Student: The target is a bacterial transcription regulator PadR N-terminal domain-containing protein: MDLLTRMEELLLLSVWRLQEDAYGLEIRQHLSELLGKDFSVGSVYVPLKRLKKRGYLTTWDSDPTDERGGRSKRFFKLTSKGVNALQQVKTVQEQTWSDLPDLGLEWYPSKATLT

The starting nanobody, numbered sequentially along its chain, is: QVQLQESGGGLVQAGGSLRLSCAVSGSISNINATGWYRQAPGKQREFVASIYTNGVTQYRDSVKGRFTISRDNAKNTVYLQMNSLKPEDTAVYYCNAHVPTDPDGTDSKNYWGQGTQVTVSS

Predicted complex (target, then binder):
């Protein structure tokens, strides 16, 4: 089992969630909204290409349309390996949080003190 | 190289059920996922459901709990059981096969059937 970085997990989840809309600009937009920061095209596309090379993602190019500026878009879809990896991520995450000791963070709800 | 033939569409009253079938033939040994999309008049084609070779399924939120995708590997046929149909489910339903084009599976192609009309009357 290969470990995924947090960014790689989020990218796979973004592609899974976006379904028929999973192309570069939409993936970048979704990730930026999720994390509250702007990503450059390269900072998203580089790890997407690595995930593709590692067999977690596959791509195809669509036909050009006027709606998309008349150029092909590159769409991403999870492979079976990618889907299996997401299932493992979910299982590990649920196990990790299910028995977590109280850290005292509930006194003031703050996201800045967590991982 | 992959051929898809849909059947099972038709006219049904709201609250009714239909089962769509998609017979898959040709070079089918490497299909990544098979599924259903739909397109209503004046709208873009949208995802409905898919099933991966490992059995994992995905559904559009608006159909989850009402539609069930399944596969009969012996017949190379994928089914979409549609229950509790609503007028907003009215569309042409297309079978889709997502197939790798290279040995490493990093590039792919989508194959589409001709579509079958589903009409849900109120």
């Amino acid at each position: 089992m290969d470990l995924l970085t947090r960014m790689e997990e989020l990218l796979l989840l973004s592609v899974w969630r976006l379904q028929e809309d999973a192309y570069g600009l939409e993936i970048r937009q979704h990730l930026s909204e999720l994390l509250g920061k702007d990503f450059s095209v390269g900072s998203v596309y580089v790890p997407l290409k690595r995930l593709k090379k590692r067999g977690y993602l596959t791509t195809w190019d669509s036909d050009p349309t006027d709606e998309r500026g008349g150029r092909s878009k590159r769409f991403f879809k999870l492979t079976s390996k990618g889907v299996n990896a997401l299932q493992q991520v979910k299982t590990v995450q649920e196990q990790t949080w299910s028995d977590l000791p109280d850290l005292g963070l509930e006194w003031y709800p703050s996201k800045a003190t967590l991982t | 190289q992959v051929q898809l033939q849909e059947s099972g569409g038709g006219l049904v009253q709201a609250g009714g059920s239909l089962r769509l079938s998609c017979a898959v033939s040709g070079s089918i040994s490497n299909i990544n996922a098979t599924g259903w999309y739909r397109q209503a008049p004046g709208k873009q084609r949208e995802f409905v459901a898919s099933i991966y070779t490992n059995g994992v399924t995905q559904y559009r939120d608006s159909v989850k709990g009402r539609f069930t995708i399944s596969r009969d590997n012996a017949k190379n046929t994928v089914y979409l059981q549609m229950n509790s149909l609503k007028p907003e489910d009215t569309a042409v339903y297309y079978c889709n096969a997502h197939v790798p084009t290279d040995p490493d599976g990093t590039d792919s192609k989508n194959y589409w059937g001709q579509g079958t009309q589903v009409t849900v009357s109120s």

Tutor: All structures and binding outcomes here are computed rather than measured.

Student: If Asn32→Arg, Ser108→Tyr and Asn110→Asp were the only differences from the starting binder, would binding remain the same?

Tutor: No, it is predicted to drop sharply, with no reliable pose. In CDR1, Asn32 hydrogen-bonds to the backbone of target Leu78 and Ser80. In CDR3, Ser108 bonds to target Thr58 and Thr59, while Asn110 grazes target Trp60. Arginine and tyrosine may be too large for these close polar contacts.

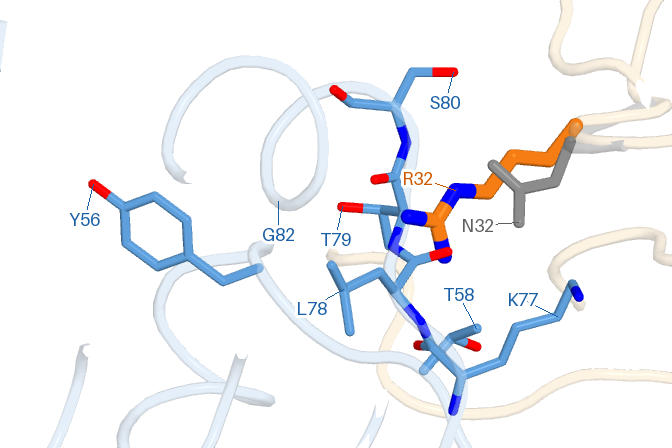
Asn32→Arg overlaid on the earlier pose near target Leu78 and Ser80, with the old side chain gray, the new one orange and target residues blue. Each close-up shows one of several predicted models, with close polar atoms joined by dashes; the discussion ignores those that don't recur across predictions.

Student: Can you tell me whether Ala33→Gln with Asn54→Trp damages the interface?

Tutor: Yes, predicted binding suffers badly, and no convincing complex forms. Ala33 sits beside target Lys77, and CDR2's Asn54 hydrogen-bonds to Asn84 on a target helix. Both swaps add bulk, and tryptophan probably cannot reproduce that bond.

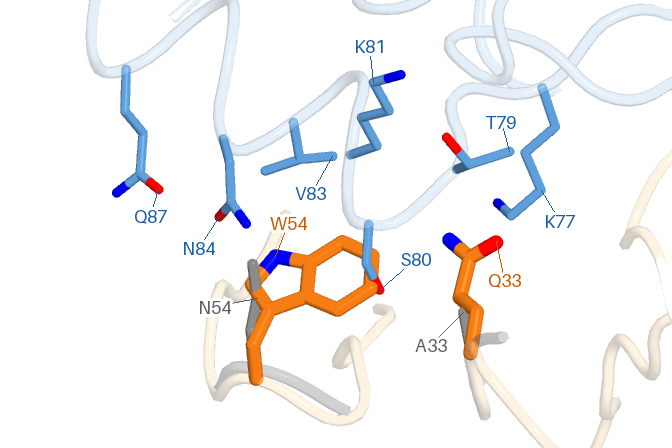
Ala33→Gln and Asn54→Trp on the earlier pose, near target Lys77 and Asn84.

Student: What's the binding outcome of Tyr52→Phe, Gly105→Leu and Asp107→Asn?

Tutor: A large predicted reduction, with no dependable pose. CDR2's Tyr52 lies against target Trp16, Leu78, Thr79 and Val83 and bonds to the Leu78 backbone. Gly105's backbone bonds to target Thr58, and Asp107 forms a salt bridge with target Lys52. A hydroxyl, backbone flexibility and a charge disappear together, so the cause is unclear.

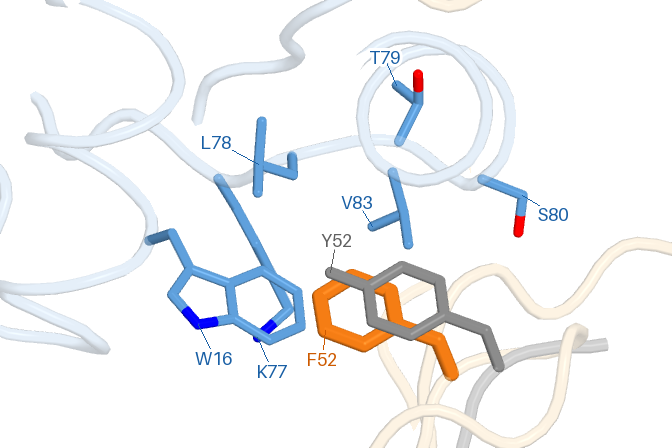
Tyr52→Phe among target Trp16, Leu78, Thr79 and Val83.

Student: How would binding shift with Ser108→Val and Asn110→Lys?

Tutor: It would likely weaken greatly, and the computed placement becomes uncertain. Valine lacks the hydroxyl Ser108 offers the target strand at Thr58 and Thr59, while lysine brings a long, charged chain near target Trp60. Either could be responsible.

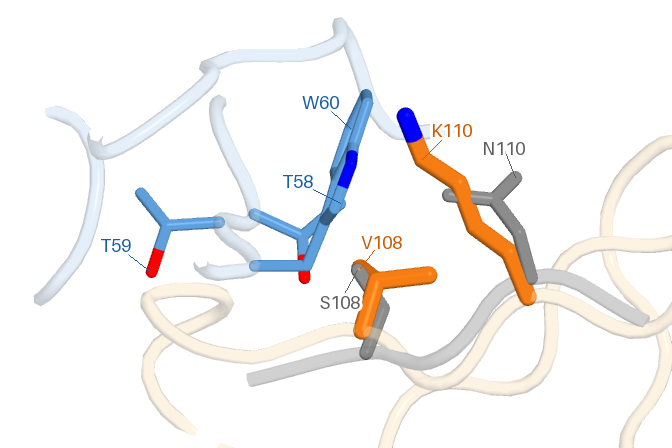
Ser108→Val and Asn110→Lys on the earlier pose, beside target Thr58, Thr59 and Trp60.

Student: With Gln58→Glu, Asp107→Glu and Ser108→Arg, would binding remain the same?

Tutor: No, it is predicted to fall steeply, leaving no trustworthy pose. Binder Gln58 touches target Trp16 and Gln19 and bonds to the Trp16 backbone. Glutamate cannot donate such a bond, and the longer side chains at 107 and 108 may crowd the target strand.

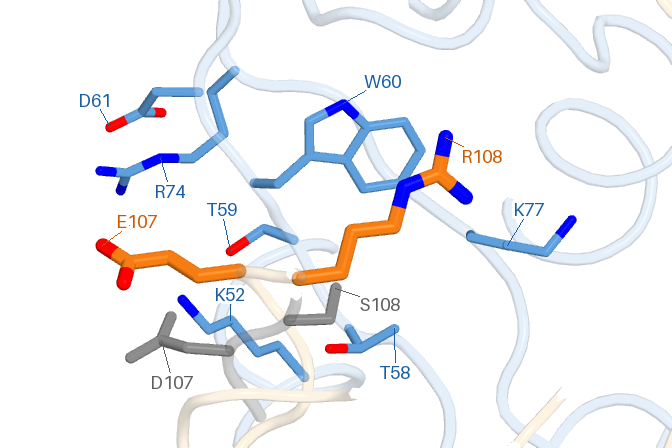
Asp107→Glu and Ser108→Arg on the earlier pose, near target Lys52, Thr58 and Thr59.

Student: Does His98→Asn with Asp107→His damage the interface?

Tutor: No, it likely benefits binding, and this candidate becomes the incumbent. In CDR3, Asn98 keeps histidine's contact with target Lys77 but loses Trp60. His107 trades the salt bridge for packing and a hydrogen bond with target Lys52, and its backbone bonds to target Thr58. Elsewhere, bonds shift, and binder Arg60 loses its salt bridge to target Glu20. Closer CDR3 contact may outweigh the losses, though neither swap is isolated.

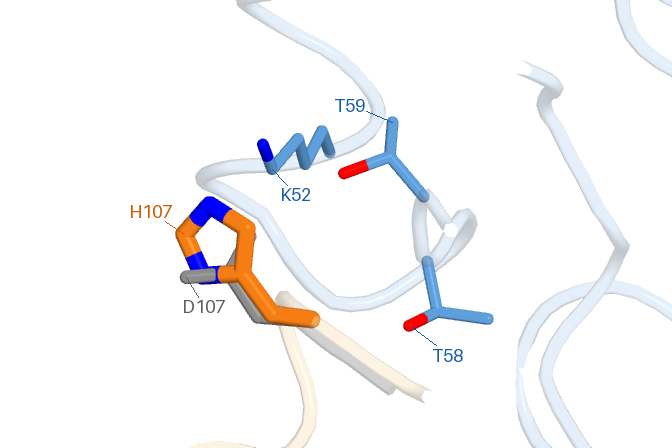
Asp107→His beside target Lys52, Thr58 and Thr59.

Student: What's the outcome of Tyr52→Val?

Tutor: A large predicted reduction from the incumbent, with no reliable pose. Valine is probably too short to replace a ring spanning target Trp16, Thr79 and Val83.

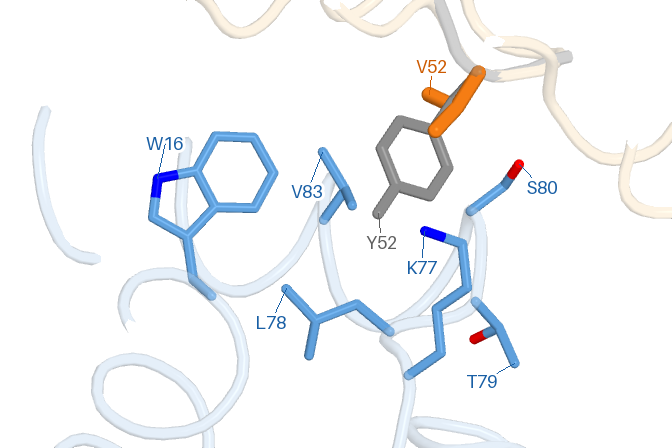
Tyr52→Val on the earlier pose, facing target Trp16, Thr79 and Val83.

Student: How would binding shift with Asn54→Ser, Gly105→Ser and Ser108→Ala?

Tutor: It would likely weaken. Ser54 loses the bond to target Asn84. Ser105 keeps its backbone bond to target Thr58, and Ala108 still pairs with the target strand through its backbone but loses serine's side-chain bonds. Those losses plausibly cost more than is recovered elsewhere, including binder Arg60's salt bridge.

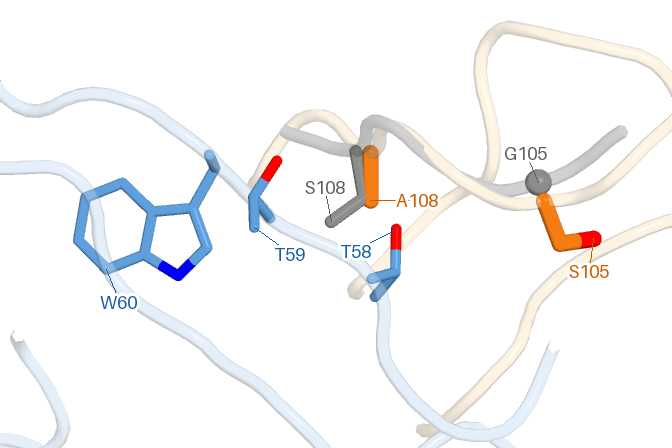
Gly105→Ser and Ser108→Ala along target Thr58, Thr59 and Trp60.

Student: If Thr53→Val were the only difference, would binding remain the same?

Tutor: No, it is predicted to increase, making this the incumbent. Valine replaces threonine's hydroxyl with a methyl, yet both merely brush target Ser80 from CDR2, and CDR3 loses bonds to target Thr59. The contacts don't explain the gain.

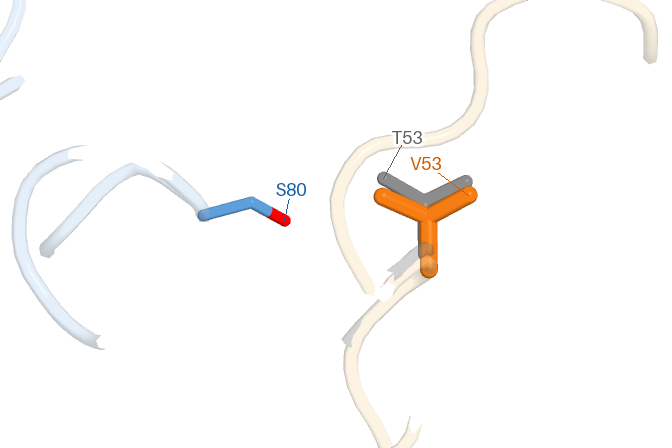
Thr53→Val next to target Ser80.

Student: Does Val56→Tyr damage the interface?

Tutor: Yes, predicted binding suffers severely, without a settled pose. CDR2's Val56 makes a compact hydrophobic contact with target Val83, and a large ring may sit awkwardly against that helix.

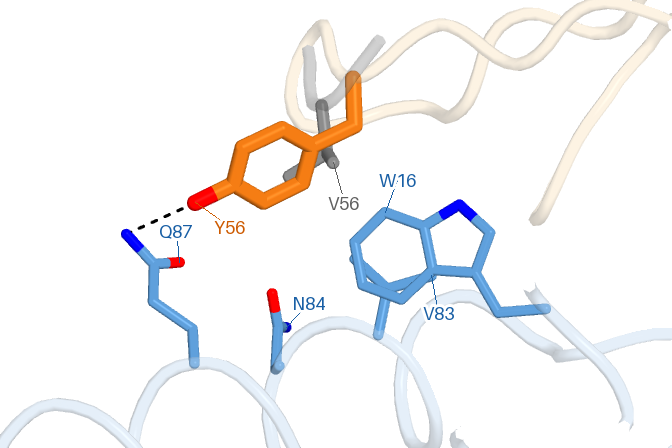
Val56→Tyr near target Val83, Asn84 and Gln87.

Student: What's the outcome of Tyr52→Phe with Ser108→Asn?

Tutor: A large predicted reduction, with no credible pose. Phenylalanine keeps the ring that meets target Trp16 and Val83 but drops the hydroxyl. Asparagine stays polar but may be too long beside target Thr58. Their effects can't be separated.

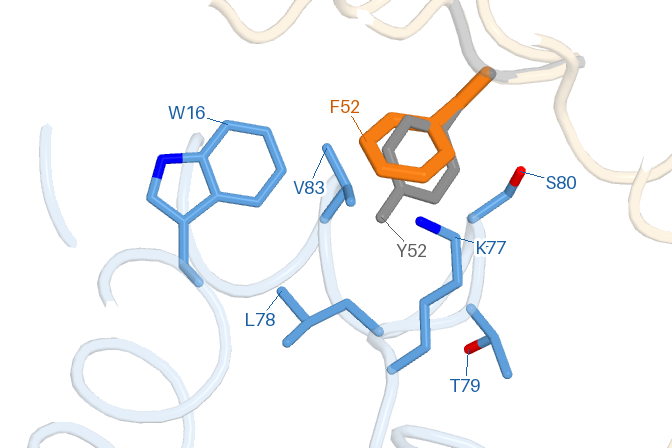
Tyr52→Phe on the earlier pose, among target Trp16, Lys77, Thr79 and Val83.

Student: How would binding shift with Val56→Tyr and Asn110→His?

Tutor: It would likely weaken. Tyr56 now reaches target Val83, Asn84 and Gln87, and His110 keeps the contact with target Trp60. However, binder Asn54 bonds to the target's Ser80 backbone instead of Asn84, so the ring may disturb its neighbor. The contacts don't show why adding His110 preserves the pose.

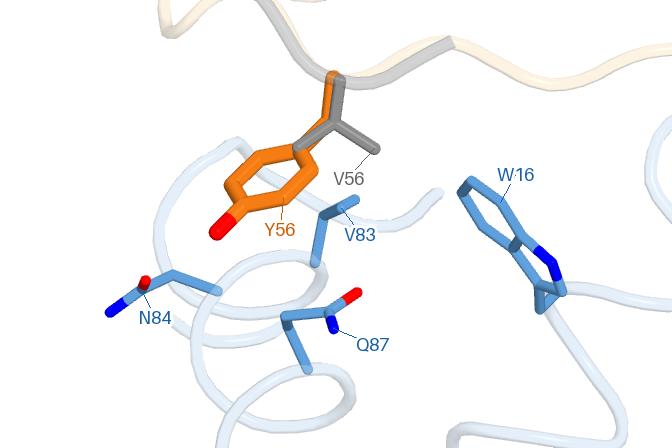
Val56→Tyr beside target Val83, Asn84 and Gln87.

Student: With Ile28→Thr, Val56→Tyr and Asn110→His, would binding remain the same?

Tutor: No, it is predicted to drop sharply, and the binder docks differently. Tyr56 leaves target Val83 for Arg17 and His30, and His110 loses target Trp60. CDR1's position 28 has no steady contact before or after, so its influence is unexplained.

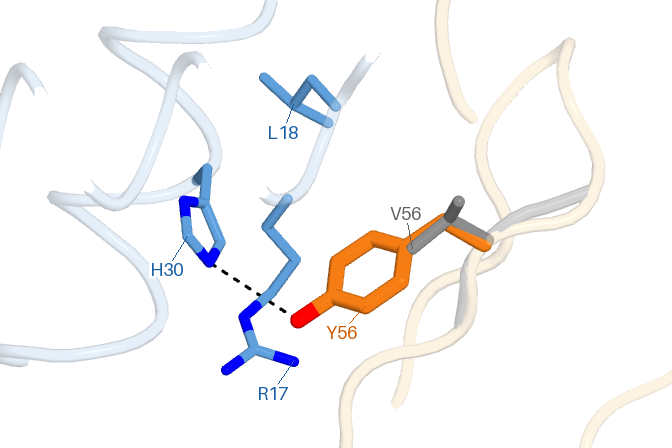
Val56→Tyr near target Arg17 and His30, with the old binder overlaid on the new pose.

Student: Do Tyr52→His, Asn54→Arg and Ser108→Gln damage the interface?

Tutor: Yes, predicted binding suffers heavily, and no firm pose emerges. Histidine offers target Trp16 and Val83 a smaller, more polar ring, while arginine and glutamine may overshoot the short bonds to target Asn84 and Thr58.

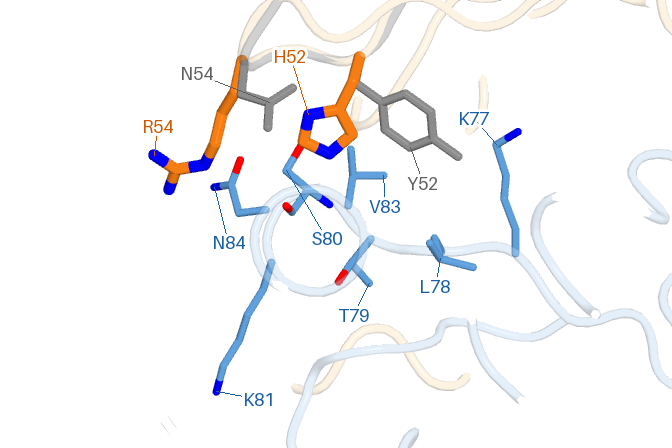
Tyr52→His and Asn54→Arg on the earlier pose, near target Thr79, Val83 and Asn84.

Student: What's the outcome of Ala33→Thr, Pro100→Phe and Pro103→Ala?

Tutor: A predicted improvement, and a new incumbent. Thr33 rests against target Lys77, which alanine only grazes. Neither CDR3 proline has a steady contact, and nor does Ala103, but Phe100 covers target Thr58 and Thr79, whose methyl groups suit a nonpolar ring. Binder Tyr52 also packs more broadly. Added packing is a plausible cause, though the swaps share the credit.

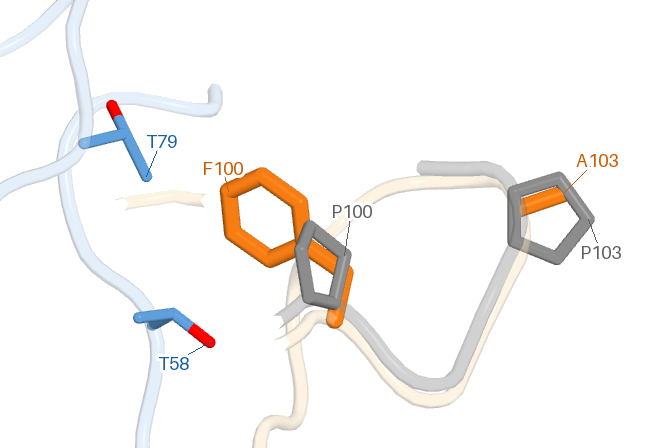
Pro100→Phe and Pro103→Ala, with target Thr58 and Thr79.

Student: How would binding shift with Val53→Ser?

Tutor: It would probably not shift, so Val53 stays. Serine gains a hydrogen bond to target Ser80, but binder Tyr52 loses its packing there and Ser108 loses a bond to target Thr59. These changes may cancel.

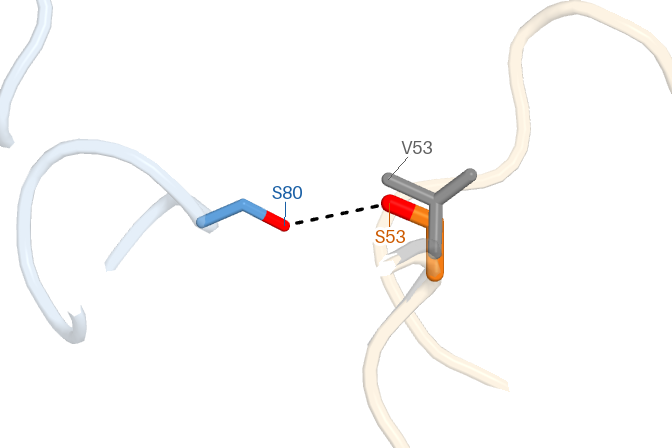
Val53→Ser next to target Ser80.

Student: With Asn54→Asp, Tyr59→His and Ser108→Asp, would binding remain the same?

Tutor: No, a large decrease is predicted, with no reliable pose. Binder Tyr59 only skims target Gln19, so the aspartates are likelier causes. They put negative charge against target Asn84 and Thr58, and cannot donate hydrogen bonds as asparagine and serine do.

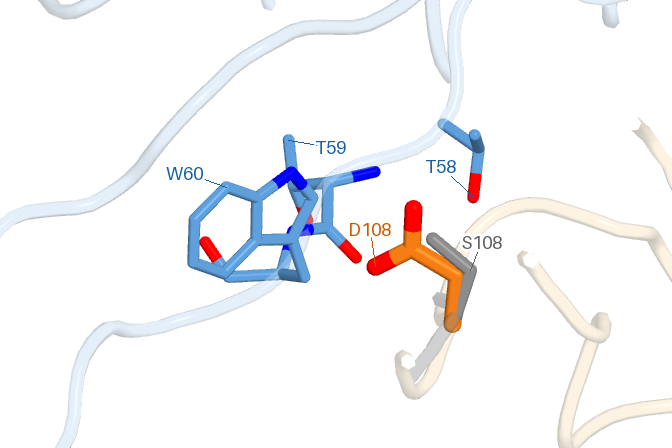
Ser108→Asp on the earlier pose, beside target Thr58, Thr59 and Trp60.

Student: Which design is best overall?

Tutor: The one carrying Ala33→Thr, Thr53→Val, His98→Asn, Pro100→Phe, Pro103→Ala and Asp107→His. It has a confidently modelled interface and is predicted to bind far better than the start: QVQLQESGGGLVQAGGSLRLSCAVSGSISNINTTGWYRQAPGKQREFVASIYVNGVTQYRDSVKGRFTISRDNAKNTVYLQMNSLKPEDTAVYYCNANVFTDADGTHSKNYWGQGTQVTVSS

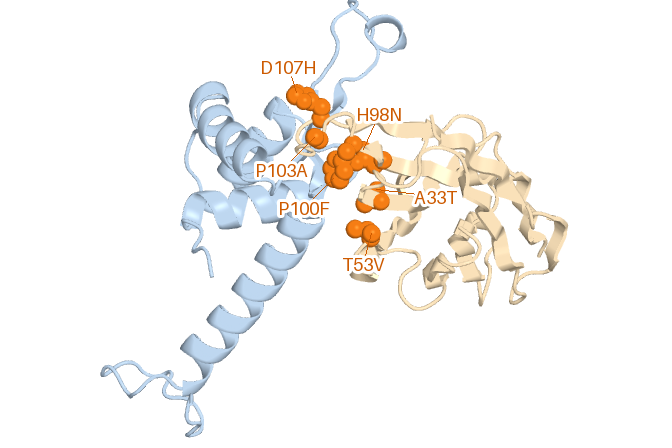
The whole final complex, with the target pale blue, the binder pale orange and side chains that differ from the start as orange spheres.

Student: What does this target want from a binder?

Tutor: The predictions favor two main contact regions. In one, binder Tyr52 spreads its large ring across target Trp16 and Leu78 through Val83. Around it, compact Val56 meets target Val83, and the amides of Asn32, Asn54 and Gln58 bond to target Leu78, Asn84 and Trp16, respectively.

In the other, binder residues 105 to 108 follow the target strand at Thr58 and Thr59, largely through backbone bonds, with a small hydroxyl side chain favored at 108. His107 meets target Lys52 without needing a salt bridge. Between the regions, binder Phe100 on target Thr58 and Thr79, and binder Thr33 and Asn98 on target Lys77, accompany better predicted binding. Position 53 accepts valine or serine.

The predictions argue against shrinking Tyr52 or putting tyrosine at 56, both of which fare badly alone. Every candidate changing Asn54, Ser108 or Asn110 also falls behind, though always alongside other swaps. They favor keeping those short polar side chains and adding packing where the binder leaves nearby target surface uncovered.